Q: What is the target, and where is its site?

A: It is the general stress protein CsbD from Bdellovibrionota, possibly just one domain of it. The modelled site combines helical surface with neighbouring loops.

Q: The target sequence is: MTKKFENLTAWKPKKLRILRNNLNNRMSSFASKGSDAKDLQKSNMLFGLSEEQCAELLAEVKAILKSQVVRSVSE

The starting binder is a nanobody with this sequence: QWQLVESGGGLVQAGGSLRLSCTASGFIVDDKATGWYRQTAGNEREWVAFINELDFTKYADSVKGRFTISRDNAKNTVYLQMNSLKPEDTAVYYCATARDWDGDFLSWGQGTPVTVSS

Predicted structure:
Amino acid sequence: MTKKFENLTAWKPKKLRILRNNLNNRMSSFASKGSDAKDLQKSNMLFGLSEEQCAELLAEVKAILKSQVVRSVSE
Amino acid sequence: QWQLVESGGGLVQAGGSLRLSCTASGFIVDDKATGWYRQTAGNEREWVAFINELDFTKYADSVKGRFTISRDNAKNTVYLQMNSLKPEDTAVYYCATARDWDGDFLSWGQGTPVTVSS
């Protein structure tokens, strides 16, 4: 499960943005529903991740995307 | 508007192969999770395989090793390659795309019938 999110610095920006957007939606669900946040379908990219794991992953993805914006501007 | 059109179904002998196509219009398949489902008369639709926005794939145990899901972004199409077909694979096959991020609201195609004769 967590292994599918390794080496995020090598991911293309479009895939990182998709992951970020899904993590934002999931974190909103946790914030509004707490323990009542619904179980995700197994097809969902975030299936099996706890709230803590989602928050950590979101922070990592945001940091990578911020660094890629700086690199894109210099290009 | 979102549309999905399945094609490639038909009659095939057991052991044979078919390739189903699910062509989308109104959205880009690379941005969405897409799955294949199948249904026999009197039963609920059964999940077969999916490919999501991050190219993760999974298969139902009953088809693992025989079916392969793939995506061709240039044609905006998702494929299901079905090999080593069995009579038990006889069903109407549907593709569906998740409209919401969490997969609760699926948009469905019209279905393509597959018959596998013994």
């Amino acid at each position: 499960m967590t292994k599918k999110f390794e080496n995020l610095t090598a991911w293309k920006p479009k895939k990182l943005r998709i992951l970020r957007n899904n993590l934002n939606n999931r974190m909103s669900s946790f914030a509004s529903k707490g323990s009542d946040a619904k179980d995700l379908q197994k097809s969902n990219m975030l299936f099996g991740l706890s709230e803590e794991q989602c928050a950590e992953l979101l922070a990592e993805v945001k940091a990578i995307l911020k660094s890629q914006v700086v690199r894109s501007v210099s290009e | 508007q979102w549309q999905l059109v399945e094609s490639g179904g038909g009659l095939v002998q057991a052991g044979g192969s078919l390739r189903l196509s699910c062509t989308a219009s109104g959205f880009i398949v690379d941005d969405k999770a897409t799955g294949w489902y199948r249904q026999t008369a009197g039963n609920e639709r059964e999940w077969v395989a999916f490919i999501n926005e991050l190219d993760f794939t999974k298969y139902a145990d009953s088809v693992k090793g025989r079916f392969t899901i793939s995506r061709d972004n240039a044609k905006n199409t998702v494929y299901l390659q079905m090999n080593s077909l069995k009579p038990e694979d006889t069903a109407v096959y549907y593709c569906a795309t998740a409209r919401d991020w969490d997969g609760d609201f699926l948009s469905w195609g019209q279905g393509t019938p597959v018959t596998v004769s013994s």

How are replacements in the binder judged?

A: Structures and effects on binding both come from computation, not measurement. Each candidate is compared with the parent, the best design so far. Numbering runs sequentially along each chain, with no antibody scheme.

Q: What does D55G/W101N do?

A: Predicted binding is weaker. The binder gives up an acid in CDR2 and a large aromatic ring in CDR3, but neither parent nor candidate has a reliable placement on the target, so contacts cannot explain the result.

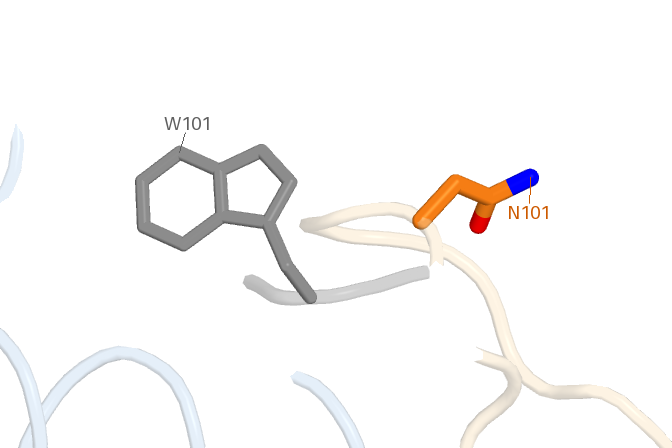
W101N, with the old binder laid onto the new pose, has the old side chain in gray and the new in orange; target residues, blue in close-ups, are too distant to appear. These views use one predicted model apiece and draw its polar contacts as dashes; the text follows the consensus of the predictions, so the two can differ.

Q: And D30R/N52S?

A: This candidate is also predicted to bind more weakly. It reverses a charge in CDR1 and shortens a polar side chain in CDR2, with no dependable interface to interpret.

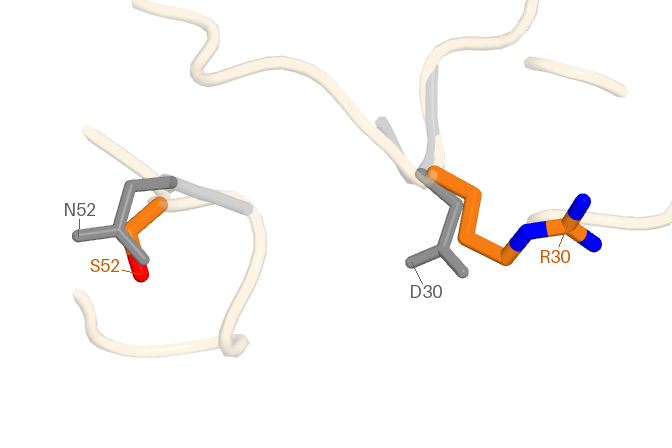
D30R/N52S, with the old binder laid onto the new pose and no target residue near enough to draw.

Q: What about F50H/W101T?

A: Computed binding weakens. Two binder aromatics become smaller and more polar, and the docking remains uncertain. The starting design stays the parent.

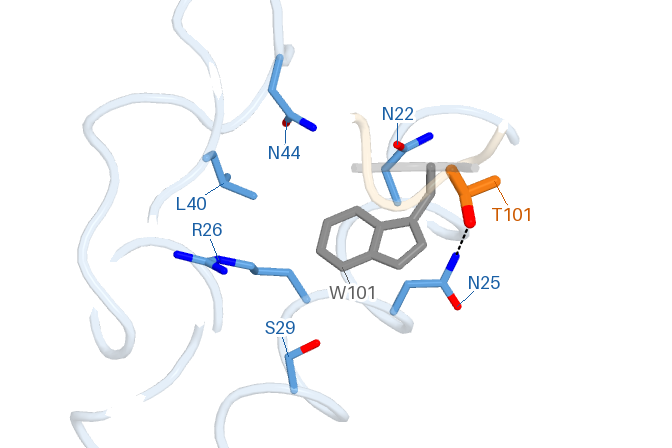
W101T near target Asn25, Arg26, Leu40 and Asn44.

Q: How does F56E/W101L fare?

A: Weaker binding is predicted again. An acid replaces a CDR2 ring and leucine replaces the CDR3 tryptophan, with no clear binding mode before or after.

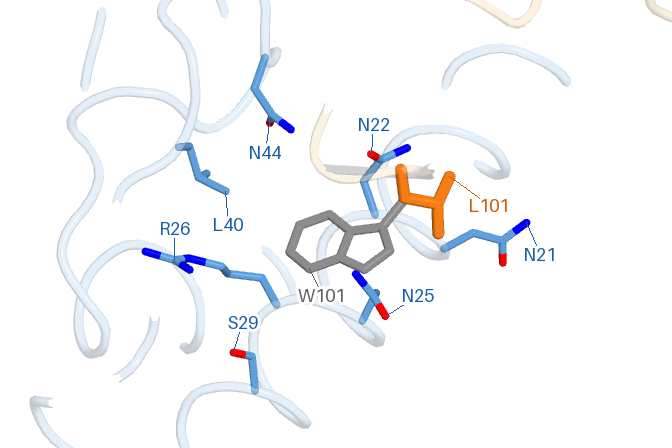
W101L beside target Asn22, Asn25, Arg26 and Leu40.

Q: What happens with D102T/G103N?

A: Predicted binding is stronger, and this candidate becomes the parent. The nanobody now adopts a defined pose, with CDR3 against a target loop. The backbone of binder Thr102 hydrogen-bonds to target Asn44. Binder Asn103 rests against target Gln41 and hydrogen-bonds to both the backbone and side chain of target Ser43. An amide offers bonding groups that glycine lacks, which plausibly suits this polar loop, though neither replacement can take sole credit.

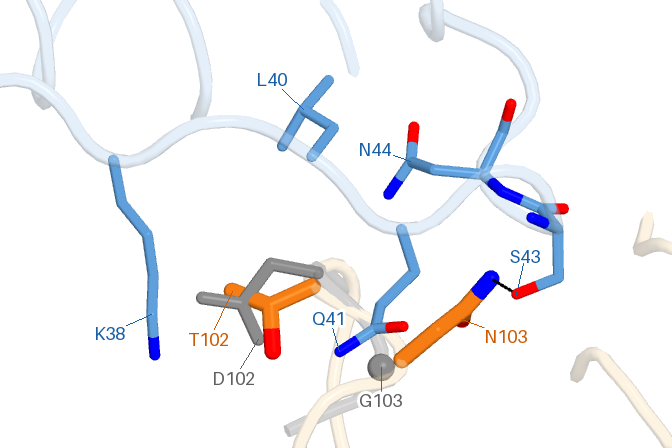
D102T/G103N with target Gln41, Ser43 and Asn44.

Q: From that parent, what does L54Y/F56L give?

A: Much weaker predicted binding. In the parent, Leu54 nestles against target Trp11, Lys15, Ile18 and Met45, and its backbone bonds to that lysine. Binder Phe56 lies against target Lys4, Phe5 and Trp11. Enlarging one side chain while shrinking the other may spoil the fit to this largely hydrophobic patch, and the defined pose is lost.

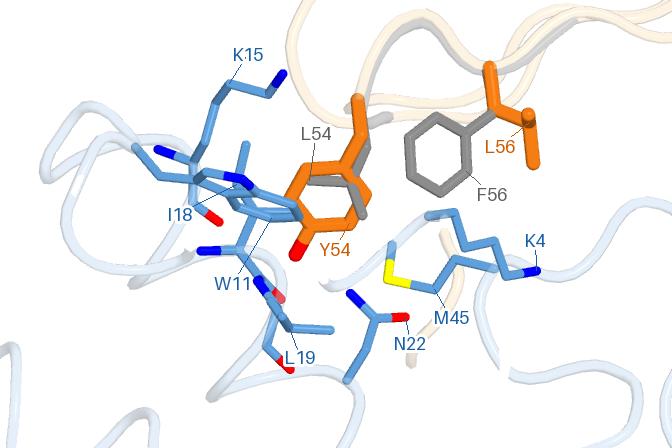
L54Y/F56L laid onto the parent's pose, near target Lys4, Trp11, Lys15, Ile18 and Met45.

Q: And F56R/W101Q?

A: Modelled binding is far weaker, without a reliable placement. The parent's Trp101 spreads across target Asn25, Arg26 and Leu40, while its backbone bonds to target Asn44. Glutamine offers less surface there, and binder Arg56 would bring positive charge toward target Lys4. Either could contribute.

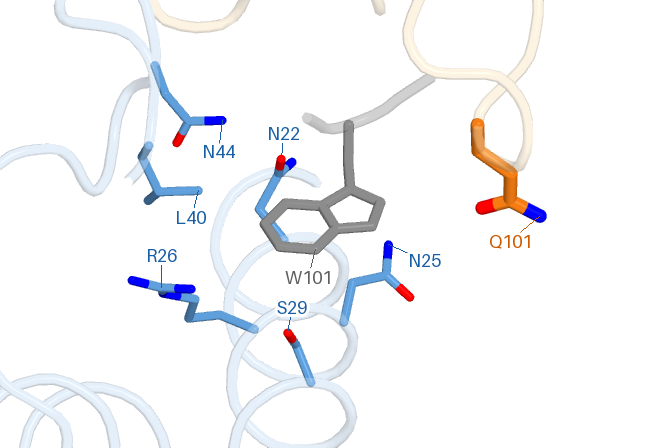
W101Q laid onto the parent's pose, beside target Asn25, Arg26, Leu40 and Asn44.

Q: What about K58N/W101N?

A: The prediction is much weaker binding, and the docking becomes uncertain. Binder Lys58 only grazes target Lys42 in this parent, so losing the broad tryptophan contact seems the likelier cause, though the pair does not isolate it.

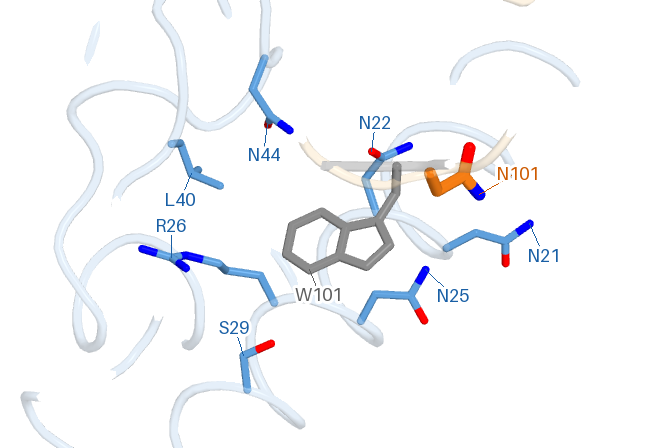
W101N with target Asn25, Arg26, Leu40 and Asn44.

Q: How does D31Y/W101L compare?

A: It is expected to bind far more weakly and has no settled pose. Binder Asp31 has only a glancing contact with target Ile18 to lose. Leucine keeps binder position 101 hydrophobic, but may be a poor substitute for a flat ring lying against target Arg26.

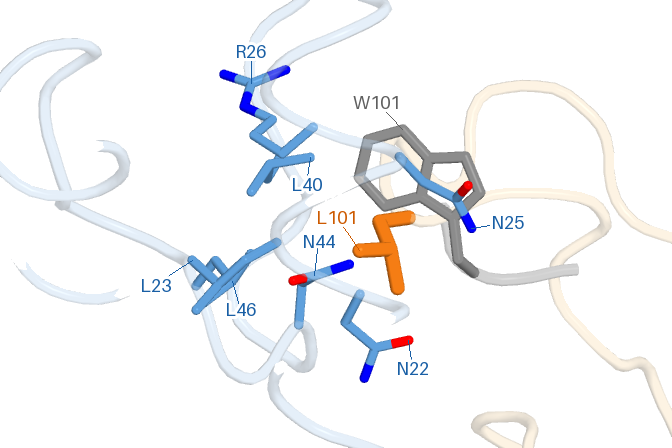
W101L among target Asn25, Arg26, Leu40 and Asn44.

Q: What comes of D30E/W101N/N103G?

A: Predicted binding weakens sharply, leaving no dependable interface. The replacements affect the binder's Asp30 salt bridge to target Lys14, its tryptophan packing, and its Asn103 hydrogen bonds to target Ser43. Their separate costs are unknown.

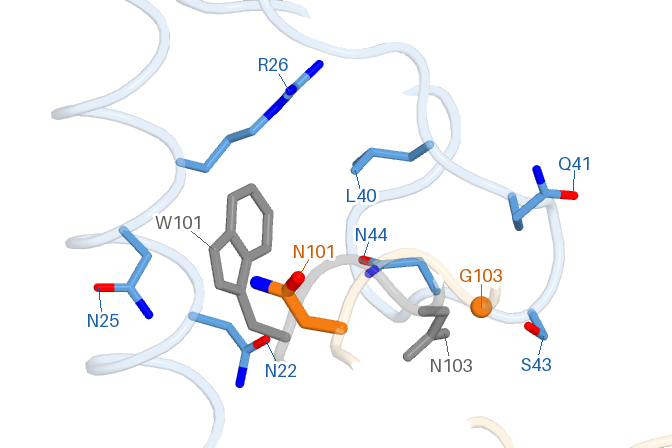
W101N/N103G with target Arg26, Leu40, Gln41 and Ser43.

Q: And F50L/F56L?

A: Binding is computed to be much weaker, and the pose is unresolved. Binder Phe50 normally meets target Ser43, and binder Phe56 the patch around target Phe5. Both positions stay hydrophobic, which suggests that ring size or shape matters for at least one.

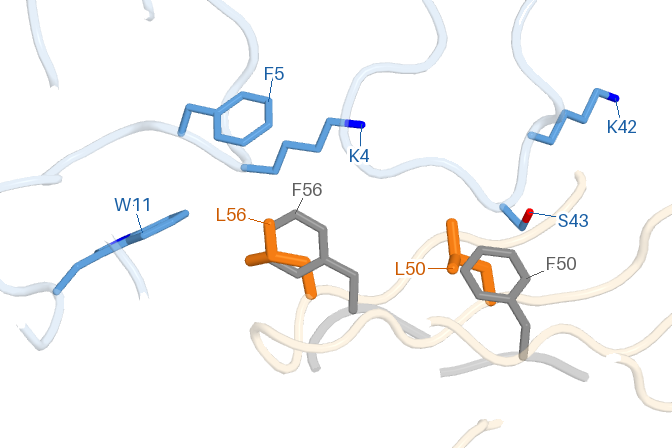
F50L/F56L near target Lys4, Phe5, Trp11, Lys42 and Ser43.

Q: What does T57I/A98D do?

A: It makes predicted binding far weaker, with no trustworthy docking. Neither original residue touches the target consistently, so lost contacts do not explain this. A charge near the base of CDR3 might disturb the loop's shape, but that is conjecture.

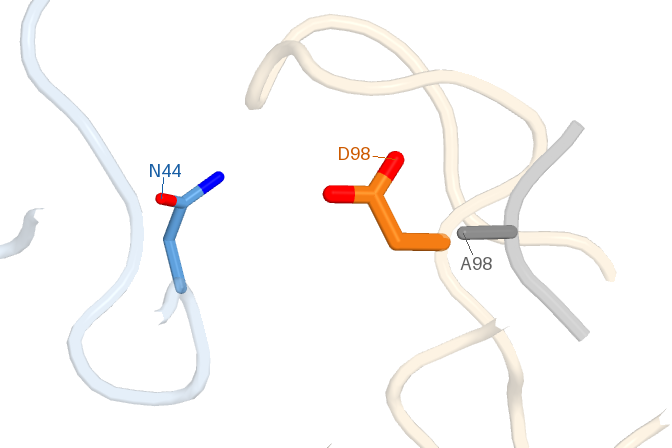
A98D with target Asn44.

Q: What about D31L/F50L/N103Y?

A: Much weaker binding is expected, and the placement is no longer clear. Tyrosine probably cannot reproduce the compact hydrogen bonding between binder Asn103 and target Ser43. The binder also loses its Phe50 ring against that serine and its Asp31 near target Ile18, so the cause is unresolved.

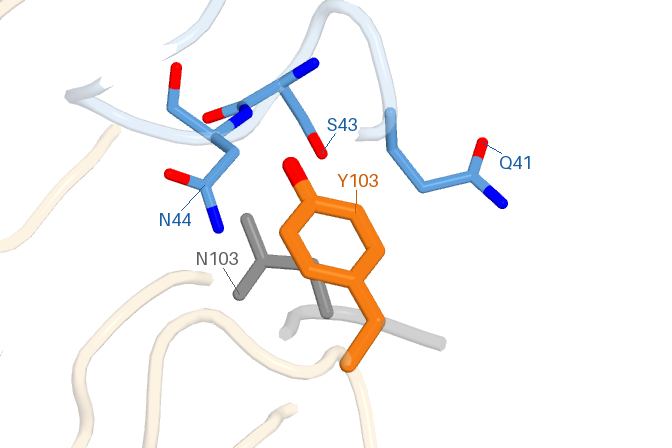
N103Y laid onto the parent's pose, beside target Gln41, Ser43 and Asn44.

Q: How about N52F/T102K?

A: This candidate binds far more weakly in the predictions and lacks a defined pose. Binder Asn52 just brushes target Ser43 and Met45, where a ring may be too bulky. Binder Thr102 bonds to target Asn44 through its backbone, so any harm from lysine could come through charge or loop shape.

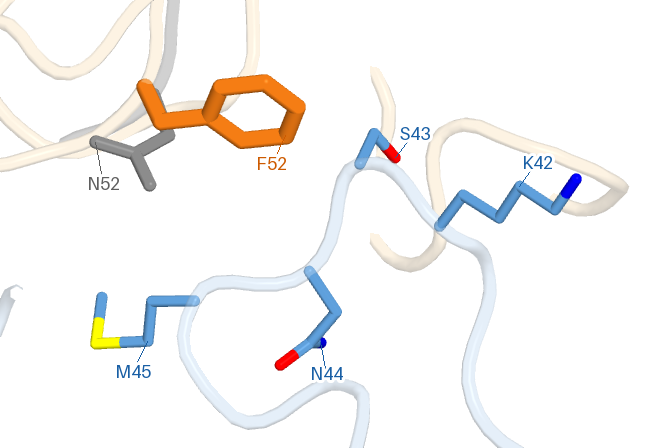
N52F laid onto the parent's pose, near target Lys42, Ser43, Asn44 and Met45.

Q: And E53G/T102N?

A: Modelled binding is again much weaker, with uncertain docking. Glycine removes the side chain that binder Glu53 rests against target Met45 and may loosen CDR2. The other replacement alters the residue bonded to target Asn44 and could also matter.

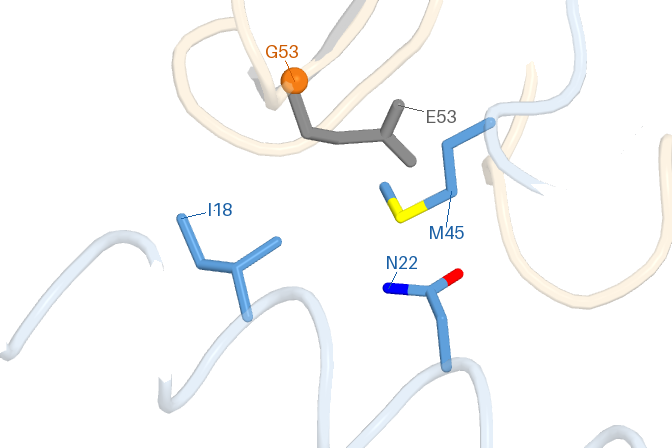
E53G with target Ile18, Asn22 and Met45.

Q: What happens with D30E/F50Q/F105L?

A: Predicted binding is much stronger, and all three replacements pass into the new parent. Binder Glu30 does not keep the salt bridge to target Lys14, but binder Asp31 takes it over. Binder Gln50 still lies against target Ser43, now joined by binder Trp47. The backbone hydrogen bond to target Lys15 moves from binder Leu54 to Glu53. Binder position 105 has no consistent contact before or after. The interface appears to resettle, but these shifts neither clearly explain so large a gain nor single out a replacement.

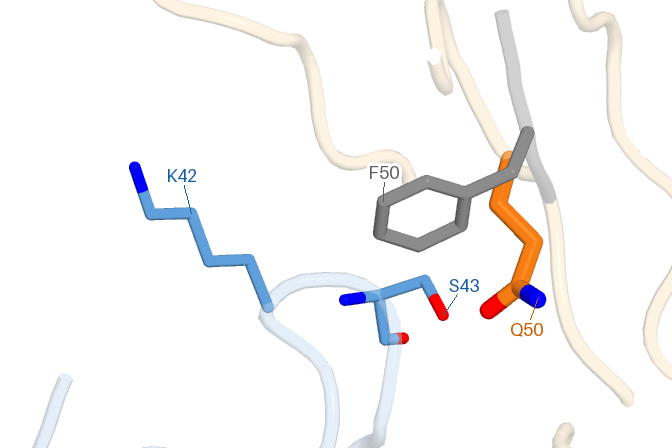
F50Q beside target Lys42 and Ser43.

Q: On that parent, what does Q50F/K58D do?

A: Stronger binding is predicted, so this candidate becomes the parent. Beforehand, binder Lys58 touches target Ser43 and bonds to the backbone of target Lys42 and Asn44, but sits near the like charge of target Lys4. Binder Asp58 gives up those contacts and only skims target Lys42, so relief of repulsion may outweigh the loss. The restored Phe50 may also help by covering target Lys42 and Ser43.

Elsewhere, binder Glu30 gains a salt bridge to target Lys14, and binder Asn52 bonds to the backbone of target Ser43. Binder Phe56 trades target Trp11 for Met45, while binder Trp47 and Leu54 leave target Ser43 and Ile18, respectively.

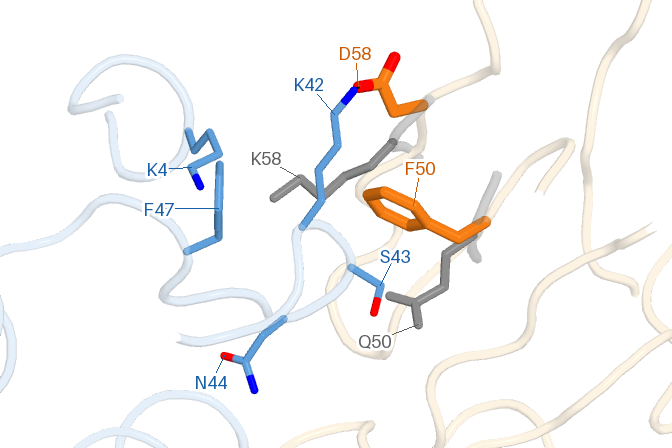
Q50F/K58D with target Lys4, Lys42, Ser43 and Asn44.

Q: What about W101T/D104E?

A: Computed binding is weaker, although a pose survives. Binder Thr101 keeps the backbone bond to target Asn44 but loses the packing against target Asn25, Arg26 and Leu40. Where binder Asp104 hydrogen-bonds to target Gln41, glutamate leans on it and forms a salt bridge with target Lys38. That bridge and some new packing elsewhere apparently do not offset the missing ring and the lost bridges from binder Glu30 and Asp31 to target Lys15 and Lys14.

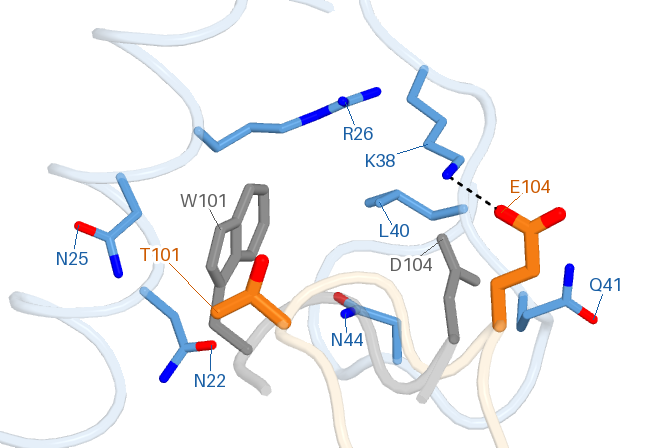
W101T/D104E with target Asn25, Arg26, Lys38, Leu40 and Gln41.

Q: And L54F/W101N?

A: Predicted binding becomes far weaker, with no reliable pose. Phenylalanine may crowd the space that binder Leu54 fills against target Trp11, Lys15 and Met45, while asparagine lacks the tryptophan's broad face. The parent stays.

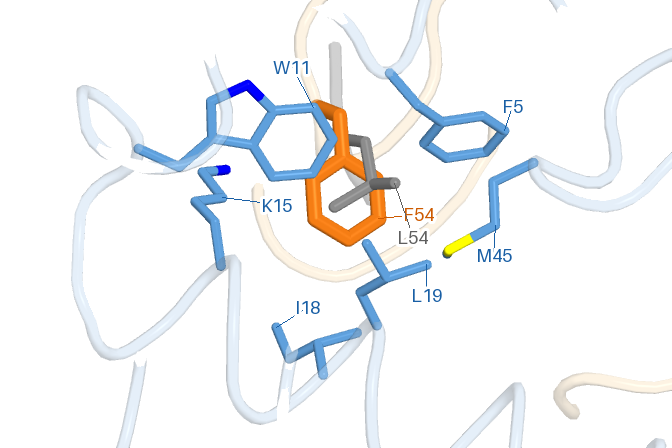
L54F among target Trp11, Lys15, Ile18 and Met45.

Q: Which design is best overall?

A: The one carrying D30E/K58D/D102T/G103N/F105L. Its predicted binding is much stronger than the starting design's, though confidence in the modelled interface is only moderate. Its sequence is: QWQLVESGGGLVQAGGSLRLSCTASGFIVEDKATGWYRQTAGNEREWVAFINELDFTDYADSVKGRFTISRDNAKNTVYLQMNSLKPEDTAVYYCATARDWTNDLLSWGQGTPVTVSS

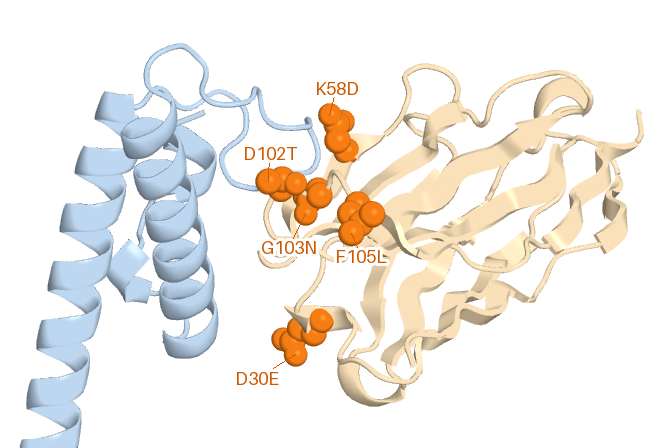
The whole final complex, with the target pale blue, the binder pale orange and side chains that differ from the start as orange spheres.

Q: What does this target want from a binder?

A: The predictions favor shaped hydrophobic contacts: binder Leu54 against target Trp11, Lys15 and Met45, binder Phe56 against target Lys4, Phe5 and Met45, and binder Trp101 across target Asn25, Arg26 and Leu40. Along the target loop from Gln41 to Asn44, they favor compact hydrogen-bonding partners such as binder Asn52, Asn103 and Asp104. Binder position 50 can meet that loop with phenylalanine or glutamine.

They also favor acids at binder positions 30, 31 and 55, facing target Lys14 and Lys15. Positive charge near the target's lysines looks best avoided, although binder Arg71 remains close to target Lys15. Candidates that shrink binder position 101, take the ring from 56, or put rings at 52, 54 or 103 all have weaker predicted binding. Because every candidate combines replacements, these preferences for single positions remain inferences.